Side-chain swaps in a nanobody against a plasmid activator protein

How can a binder grip a surface where acids, bases and hydroxyl groups lie among scattered hydrophobic side chains? Covering the oily spots can also bury polar groups, which then need partners to replace water. The strands and loops of the plasmid replication, integration and excision activator from Actinomycetes posed this problem for a nanobody. All structures and binding outcomes here were computed, not measured.

Target sequence: MPSYAIDSKRQPMTATGIVEPVFEWEETPDGRRRPSETQARNEATGMPLWQVEVLYTQVVFGRRSTATAMVTVDAEEEPKPRDLSPIGFVALRAEVRVNKAGGITEYWNAESVLLPSSSSKPAGAGNPNDKAAA

Starting nanobody: QVQLVESGGGVVQAGGSLRLSCAASGSGVDIHIMAWYRQAPGNVRRLVAAITLKSGDTNYEDSVRGRFTISRDNAENTVSLQMNSLKPEDTAIYYCNVLARYPGAPGSFQSWGQGTQVTVSS

Modelled complex:
Amino acid sequence: MPSYAIDSKRQPMTATGIVEPVFEWEETPDGRRRPSETQARNEATGMPLWQVEVLYTQVVFGRRSTATAMVTVDAEEEPKPRDLSPIGFVALRAEVRVNKAGGITEYWNAESVLLPSSSSKPAGAGNPNDKAAA
Amino acid sequence: QVQLVESGGGVVQAGGSLRLSCAASGSGVDIHIMAWYRQAPGNVRRLVAAITLKSGDTNYEDSVRGRFTISRDNAENTVSLQMNSLKPEDTAIYYCNVLARYPGAPGSFQSWGQGTQVTVSS
């Protein structure tokens, strides 16, 4: 399955505020599959998996539209992005699959979230106006 | 399923105002974000303004910041877009959008209104 690295700085994303644990799947006695009560973990890091919902701009045939995605990350604690605020990711990747209907399904993952840090002060030591905007 | 009822579009002269309204209804769903998008002739549909229903946090496209105000009605799953100081460039079909979830389901789904035309004449 092809997987592509995405430059998170060139793909702006907005957190919706929804974050959910990813659960392991289990097989019922009748052969069906369902989510269990056990949160899945990254095999390499041992950390719990979470899905973080984002909005982003998608360009298809030169046309821009808004799309949603769930980005899977592992983290010791549930990520807590602010609603409708910018969010970034370390080592963001998208896995692309063609579904049975011939459409595209994208699975997004990253090593971790990057939340905006609060700035307690302007950068005043060198240039107090370096943040002057619009 | 979420049903959206939009109203308030029309024709107005430049510098005028319009107020769009969108009421969302749906049994067994949690609606957490409501938004307005617009699509001008020959262009893609773009976000204009969004609001979270729980916290009231907002996001605006830069070109409308200070002129448009999105607000929510706490009782009715209704959002409004007050559009002041309208310009011909604001001419577009305006679409109401929701992000909603069924309890226990993975992820949100989008629902869209039918669109309402806003035309700003010079």

Residues are numbered sequentially along each chain, without an antibody numbering scheme. Each step altered the best design so far, called the reference, and was compared with it.

Step 1. Swapping S to K at position 108, in CDR3, was predicted to destabilize the complex greatly. The serine had hydrogen-bonded to target E53, in a pairing that also involved backbone. Lysine offered a complementary charge, but the variant could not be placed reliably, perhaps because the long side chain disrupted that close fit.

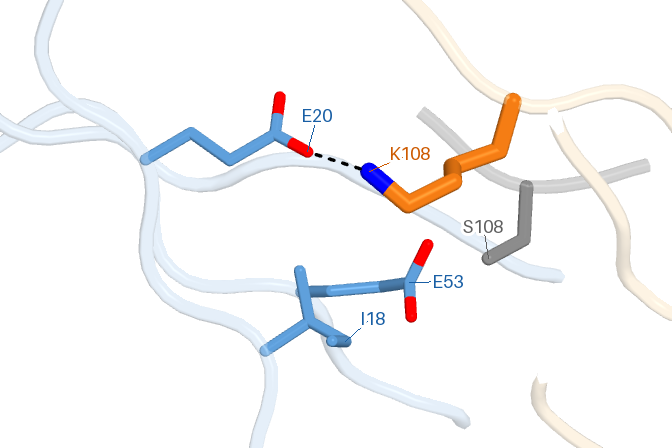
Binder S108K near target I18, E20 and E53, with the old side chain gray, the new one orange and target residues blue. Only one of the repeated predictions is pictured each time, with dashes for its possible hydrogen bonds; the discussion ignores those that don't recur across predictions.

Step 2. With L to F at position 99, also in CDR3, the design underperformed badly in silico. The leucine had rested against target T16, L55 and T68. No dependable binding mode emerged with phenylalanine, whose rigid ring may have suited this partly polar patch poorly.

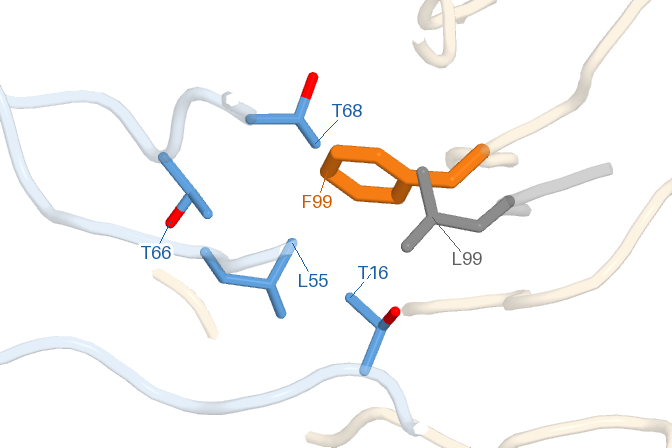
Binder L99F with target T16, L55, T66 and T68.

Step 3. Combining L to Y at position 99 with G to R at position 107 was expected to hurt severely. L99's contacts were again at stake, while G107 in CDR3 had only grazed target E53 and M70. The variant's placement was uncertain, and either swap could have been responsible.

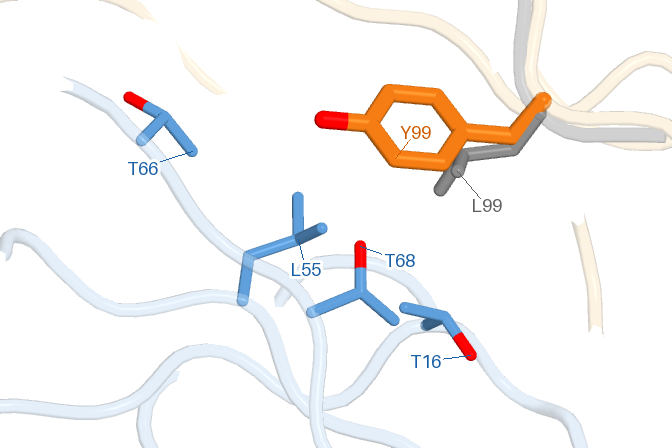
Binder L99Y with target T16, L55, T66 and T68.

Step 4. L to I at position 99, together with R to K at position 101, gave what was expected to be a much weaker binder. Both swaps were conservative, but they reshaped CDR3's contact with target L55 and its salt bridge from R101 to target E20. No convincing complex resulted, and the two effects could not be separated.

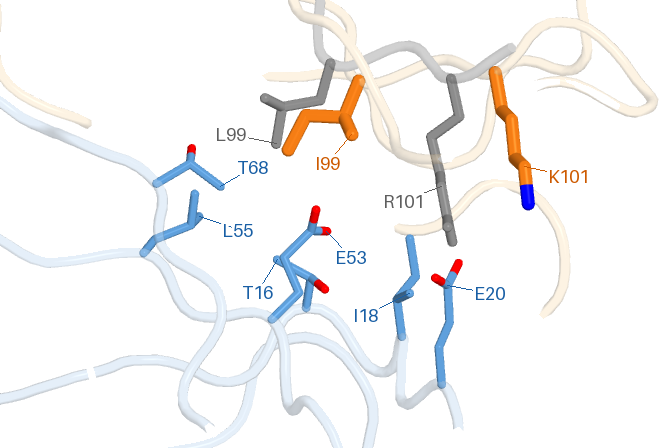
Binder L99I and R101K with target T16, E20, L55 and T68.

Step 5. Changing I to R at position 33 and T to F at position 52 was predicted to destabilize the complex. I33 in CDR1 had touched target T16, and T52 in CDR2 had lain against target D83 and L84. The new interface was unresolved, though either larger side chain might have crowded it.

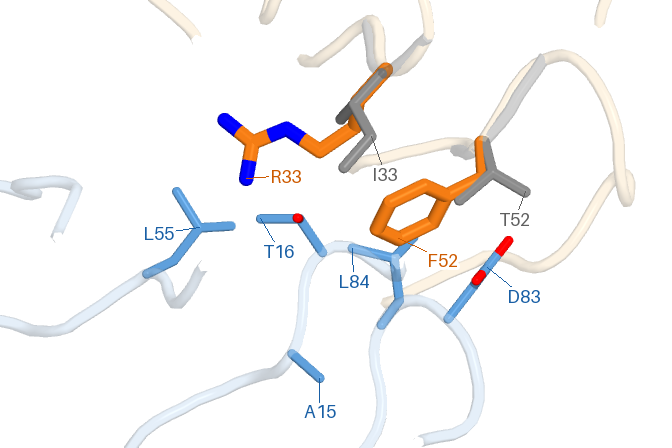
Binder I33R and T52F laid onto the earlier pose, near target T16, D83 and L84.

Step 6. The swap of D to W at position 57, in CDR2, outperformed the reference in silico. The aspartate had sat close to target D83, pairing like charges. In a shifted pose, tryptophan lay against target R82, D83, D130 and K131. Relief of repulsion was a plausible reason, and this design became the reference.

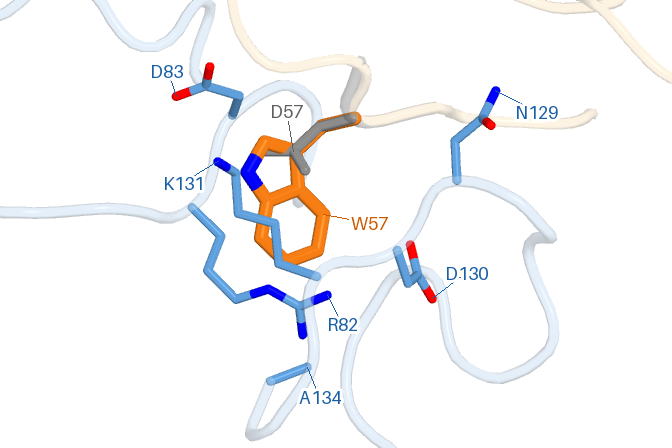
Binder D57W near target R82, D83, D130 and K131, with the old binder laid onto the new pose.

Step 7. T to S at position 52 was predicted to stabilize the complex. Threonine had touched target D83 and L84, whereas serine stayed against D83 and hydrogen-bonded to it. Losing the methyl group probably let the hydroxyl approach the acid more easily. S52 joined W57 in the reference.

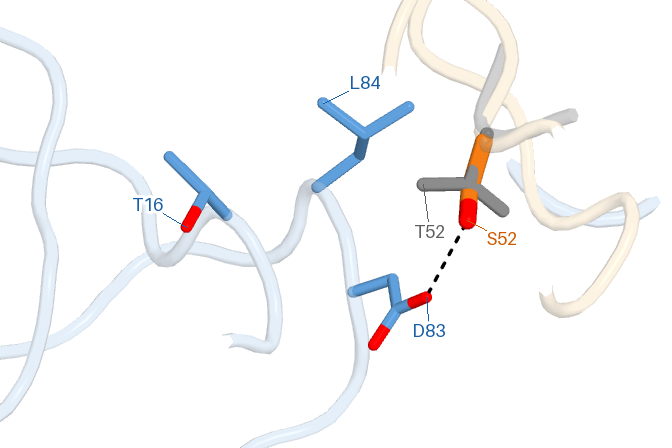
Binder T52S with target T16, D83 and L84.

Step 8. Swapping A to V at position 50, in CDR2, was expected to hurt. Both side chains met target L84. The variant even gained a hydrogen bond from binder H32 to target E53 and a contact between binder S52 and L84, so the contacts did not explain the loss.

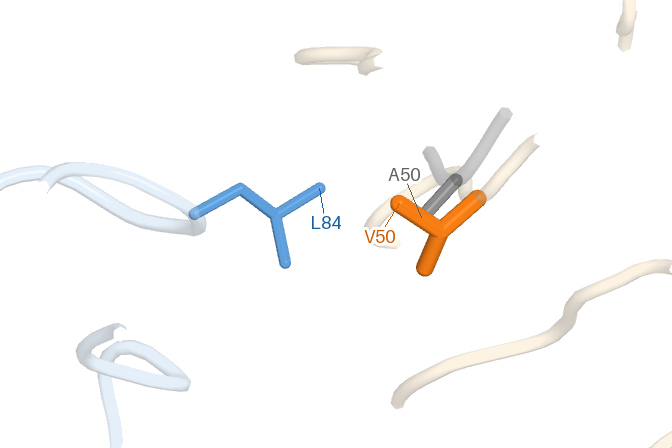
Binder A50V beside target L84.

Step 9. With G to P at position 107, predicted stability was essentially unchanged. Where glycine had brushed target E53 and M70, proline leaned on T68, A69 and M70, and binder P106 also settled against M70. However, the pose moved, costing the hydrogen bond from binder Y37 to target T66 and the contact of binder T58 with target A132. Gains and losses apparently cancelled, and G107 stayed.

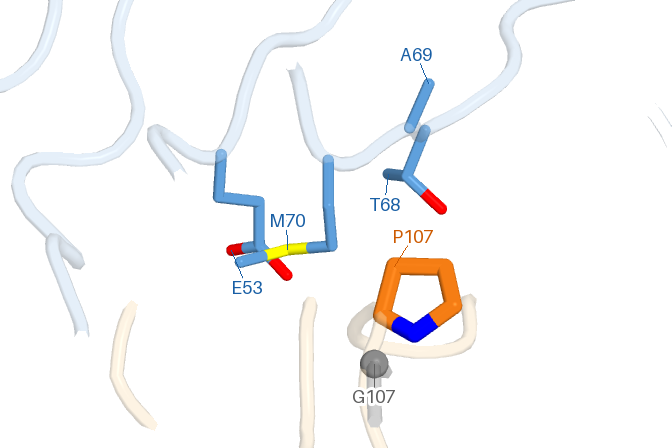
Binder G107P with target E53, T68, A69 and M70.

Step 10. S to M at position 52, paired with L to V at position 99, underperformed heavily in silico. Methionine removed the hydroxyl that bonded to target D83, and valine shortened the side chain resting on target L55 and T68. Either could have left the variant without a credible binding mode.

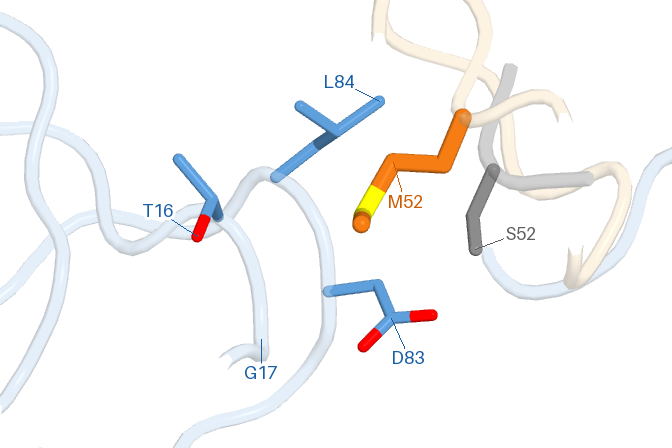
Binder S52M with target T16, G17, D83 and L84.

Step 11. P to R at position 106, in CDR3, was expected to make little difference. Proline had skimmed target M70, and arginine hydrogen-bonded to target Q51 instead. Such a bond may have gained little over contact with water, and the swap was not kept.

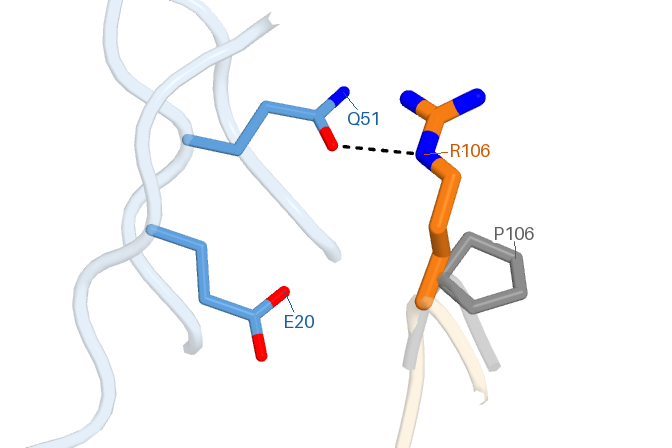
Binder P106R with target E20 and Q51.

Step 12. The design with I to F at position 51, in CDR2, matched the reference in silico. Isoleucine had contacted target A132, while phenylalanine only just reached target L84. As the pose shifted, binder S52 gained L84 and binder T58 lost A132, seemingly an even trade. I51 remained.

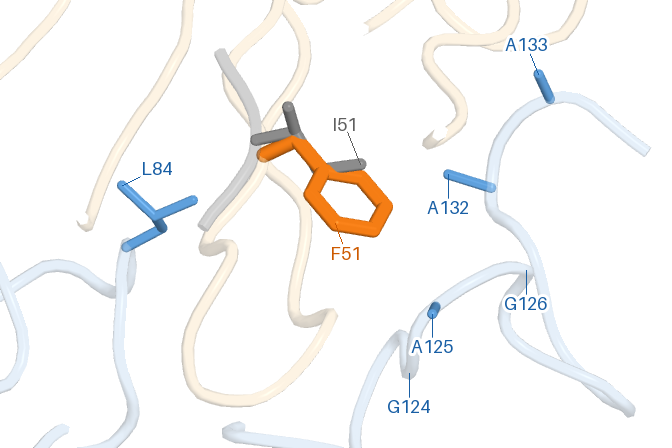
Binder I51F with target L84, A125, G126 and A132.

Step 13. W to K at position 57 was predicted to destabilize the complex sharply. The ring's contacts with target R82 and D83 gave way to a hydrogen bond with target S85. The binder moved, separating its Y37 from target T66 and its T58 from target A132. Lysine formed no salt bridge with D83, and nearby R82 may have made a positive charge unwelcome.

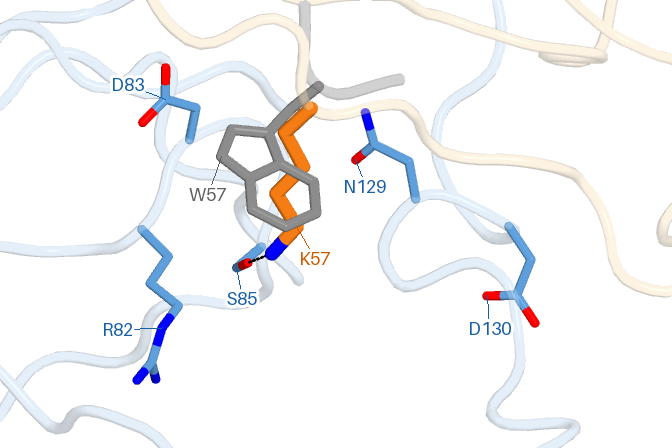
Binder W57K with target R82, D83, S85 and D130.

Step 14. Swapping S to I at position 52 gave what was expected to be a far weaker binder. Isoleucine could not replace serine's hydrogen bond to target D83, and no trustworthy complex emerged. This lone swap suggested that the position needed a small polar group, consistent with the paired swaps in steps 5 and 10.

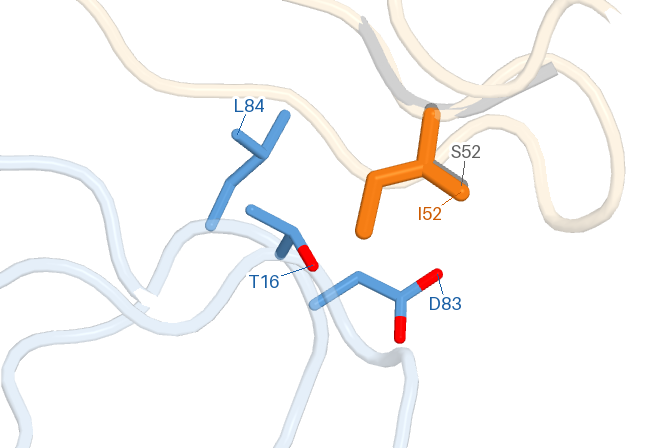
Binder S52I laid onto the earlier pose, near target T16, D83 and L84.

Step 15. L to R at position 99, along with P to V at position 106, was predicted to stabilize the complex. Leucine's contacts with target L55 and T68 were replaced by a salt bridge to E53 and a hydrogen bond to T68. Position 106 left the edge of target M70 to rest on F23.

The pose shifted too. In the binder's framework, G42 made a backbone hydrogen bond with target R63, V44 moved from target R64 to S65, and R45 paired backbone to backbone with target T66. Binder Y37 lost its hydrogen bond to T66, and binder T58 lost target A132. Neither swap was tested alone, so neither could take the credit, and both entered the reference.

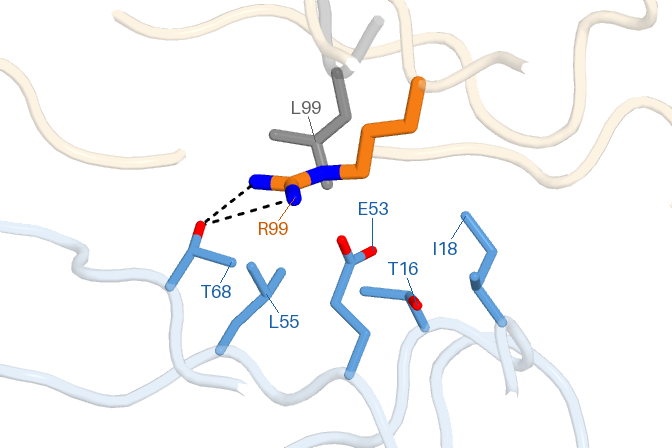
Binder L99R with target T16, E53, L55 and T68.

Step 16. W to N at position 57 was expected to leave binding about the same. Tryptophan had lain against target R82 and N127, while asparagine, in a shifted pose, hydrogen-bonded to the backbone of D83. Since both neutral residues served, avoiding charge probably mattered more here than ring size. W57 was retained.

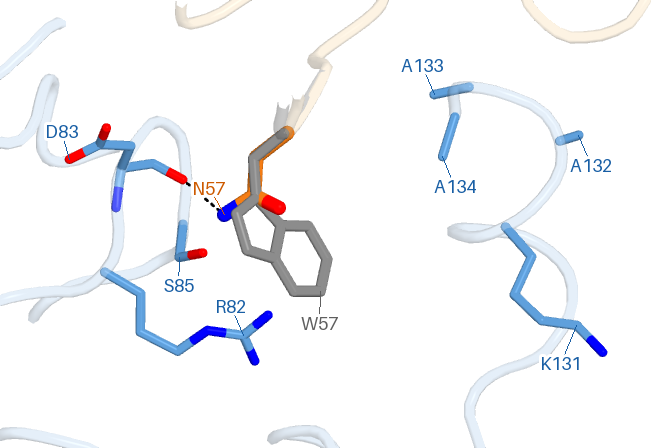
Binder W57N with target R82, D83, S85 and K131.

The best design was that of step 15, carrying S52, W57, R99 and V106. It far outperformed the starting nanobody in silico, and its interface was predicted with confidence.

Final nanobody: QVQLVESGGGVVQAGGSLRLSCAASGSGVDIHIMAWYRQAPGNVRRLVAAISLKSGWTNYEDSVRGRFTISRDNAENTVSLQMNSLKPEDTAIYYCNVRARYPGAVGSFQSWGQGTQVTVSS

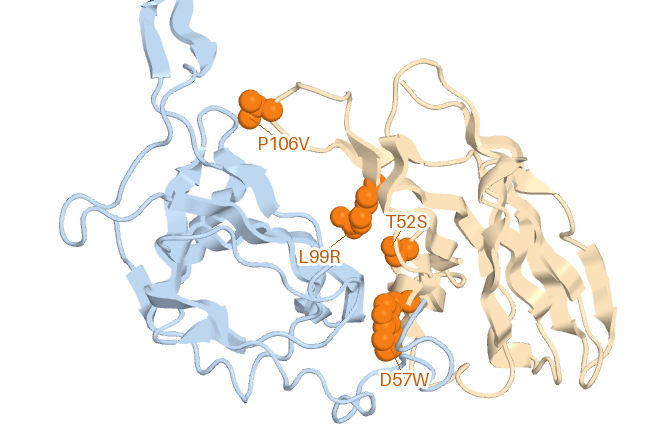
The whole final complex, with the target pale blue, the binder pale orange and side chains that differ from the start as orange spheres.

The predictions favored a binder that gave the target's acids well-placed partners. Target D83 took hydrogen bonds from binder H32, S52 and S55, while neighboring L84 was covered by binder I33 and A50. Target E53 paired with binder S108 and R99. That arginine was favored in combination with V106, which lay on target F23. Framework residues from 37 to 47 held the target strand from R63 to T66, partly through backbone hydrogen bonds.

The preferred side chains were serine at 52 and 108, alanine at 50, and a neutral residue such as tryptophan or asparagine at 57. The predictions argued against either charge tried at 57, hydrophobic bulk at 52, valine at 50, phenylalanine at 99 and lysine at 108. Extra contacts at 51 and 107, or arginine at 106, offered no predicted advantage.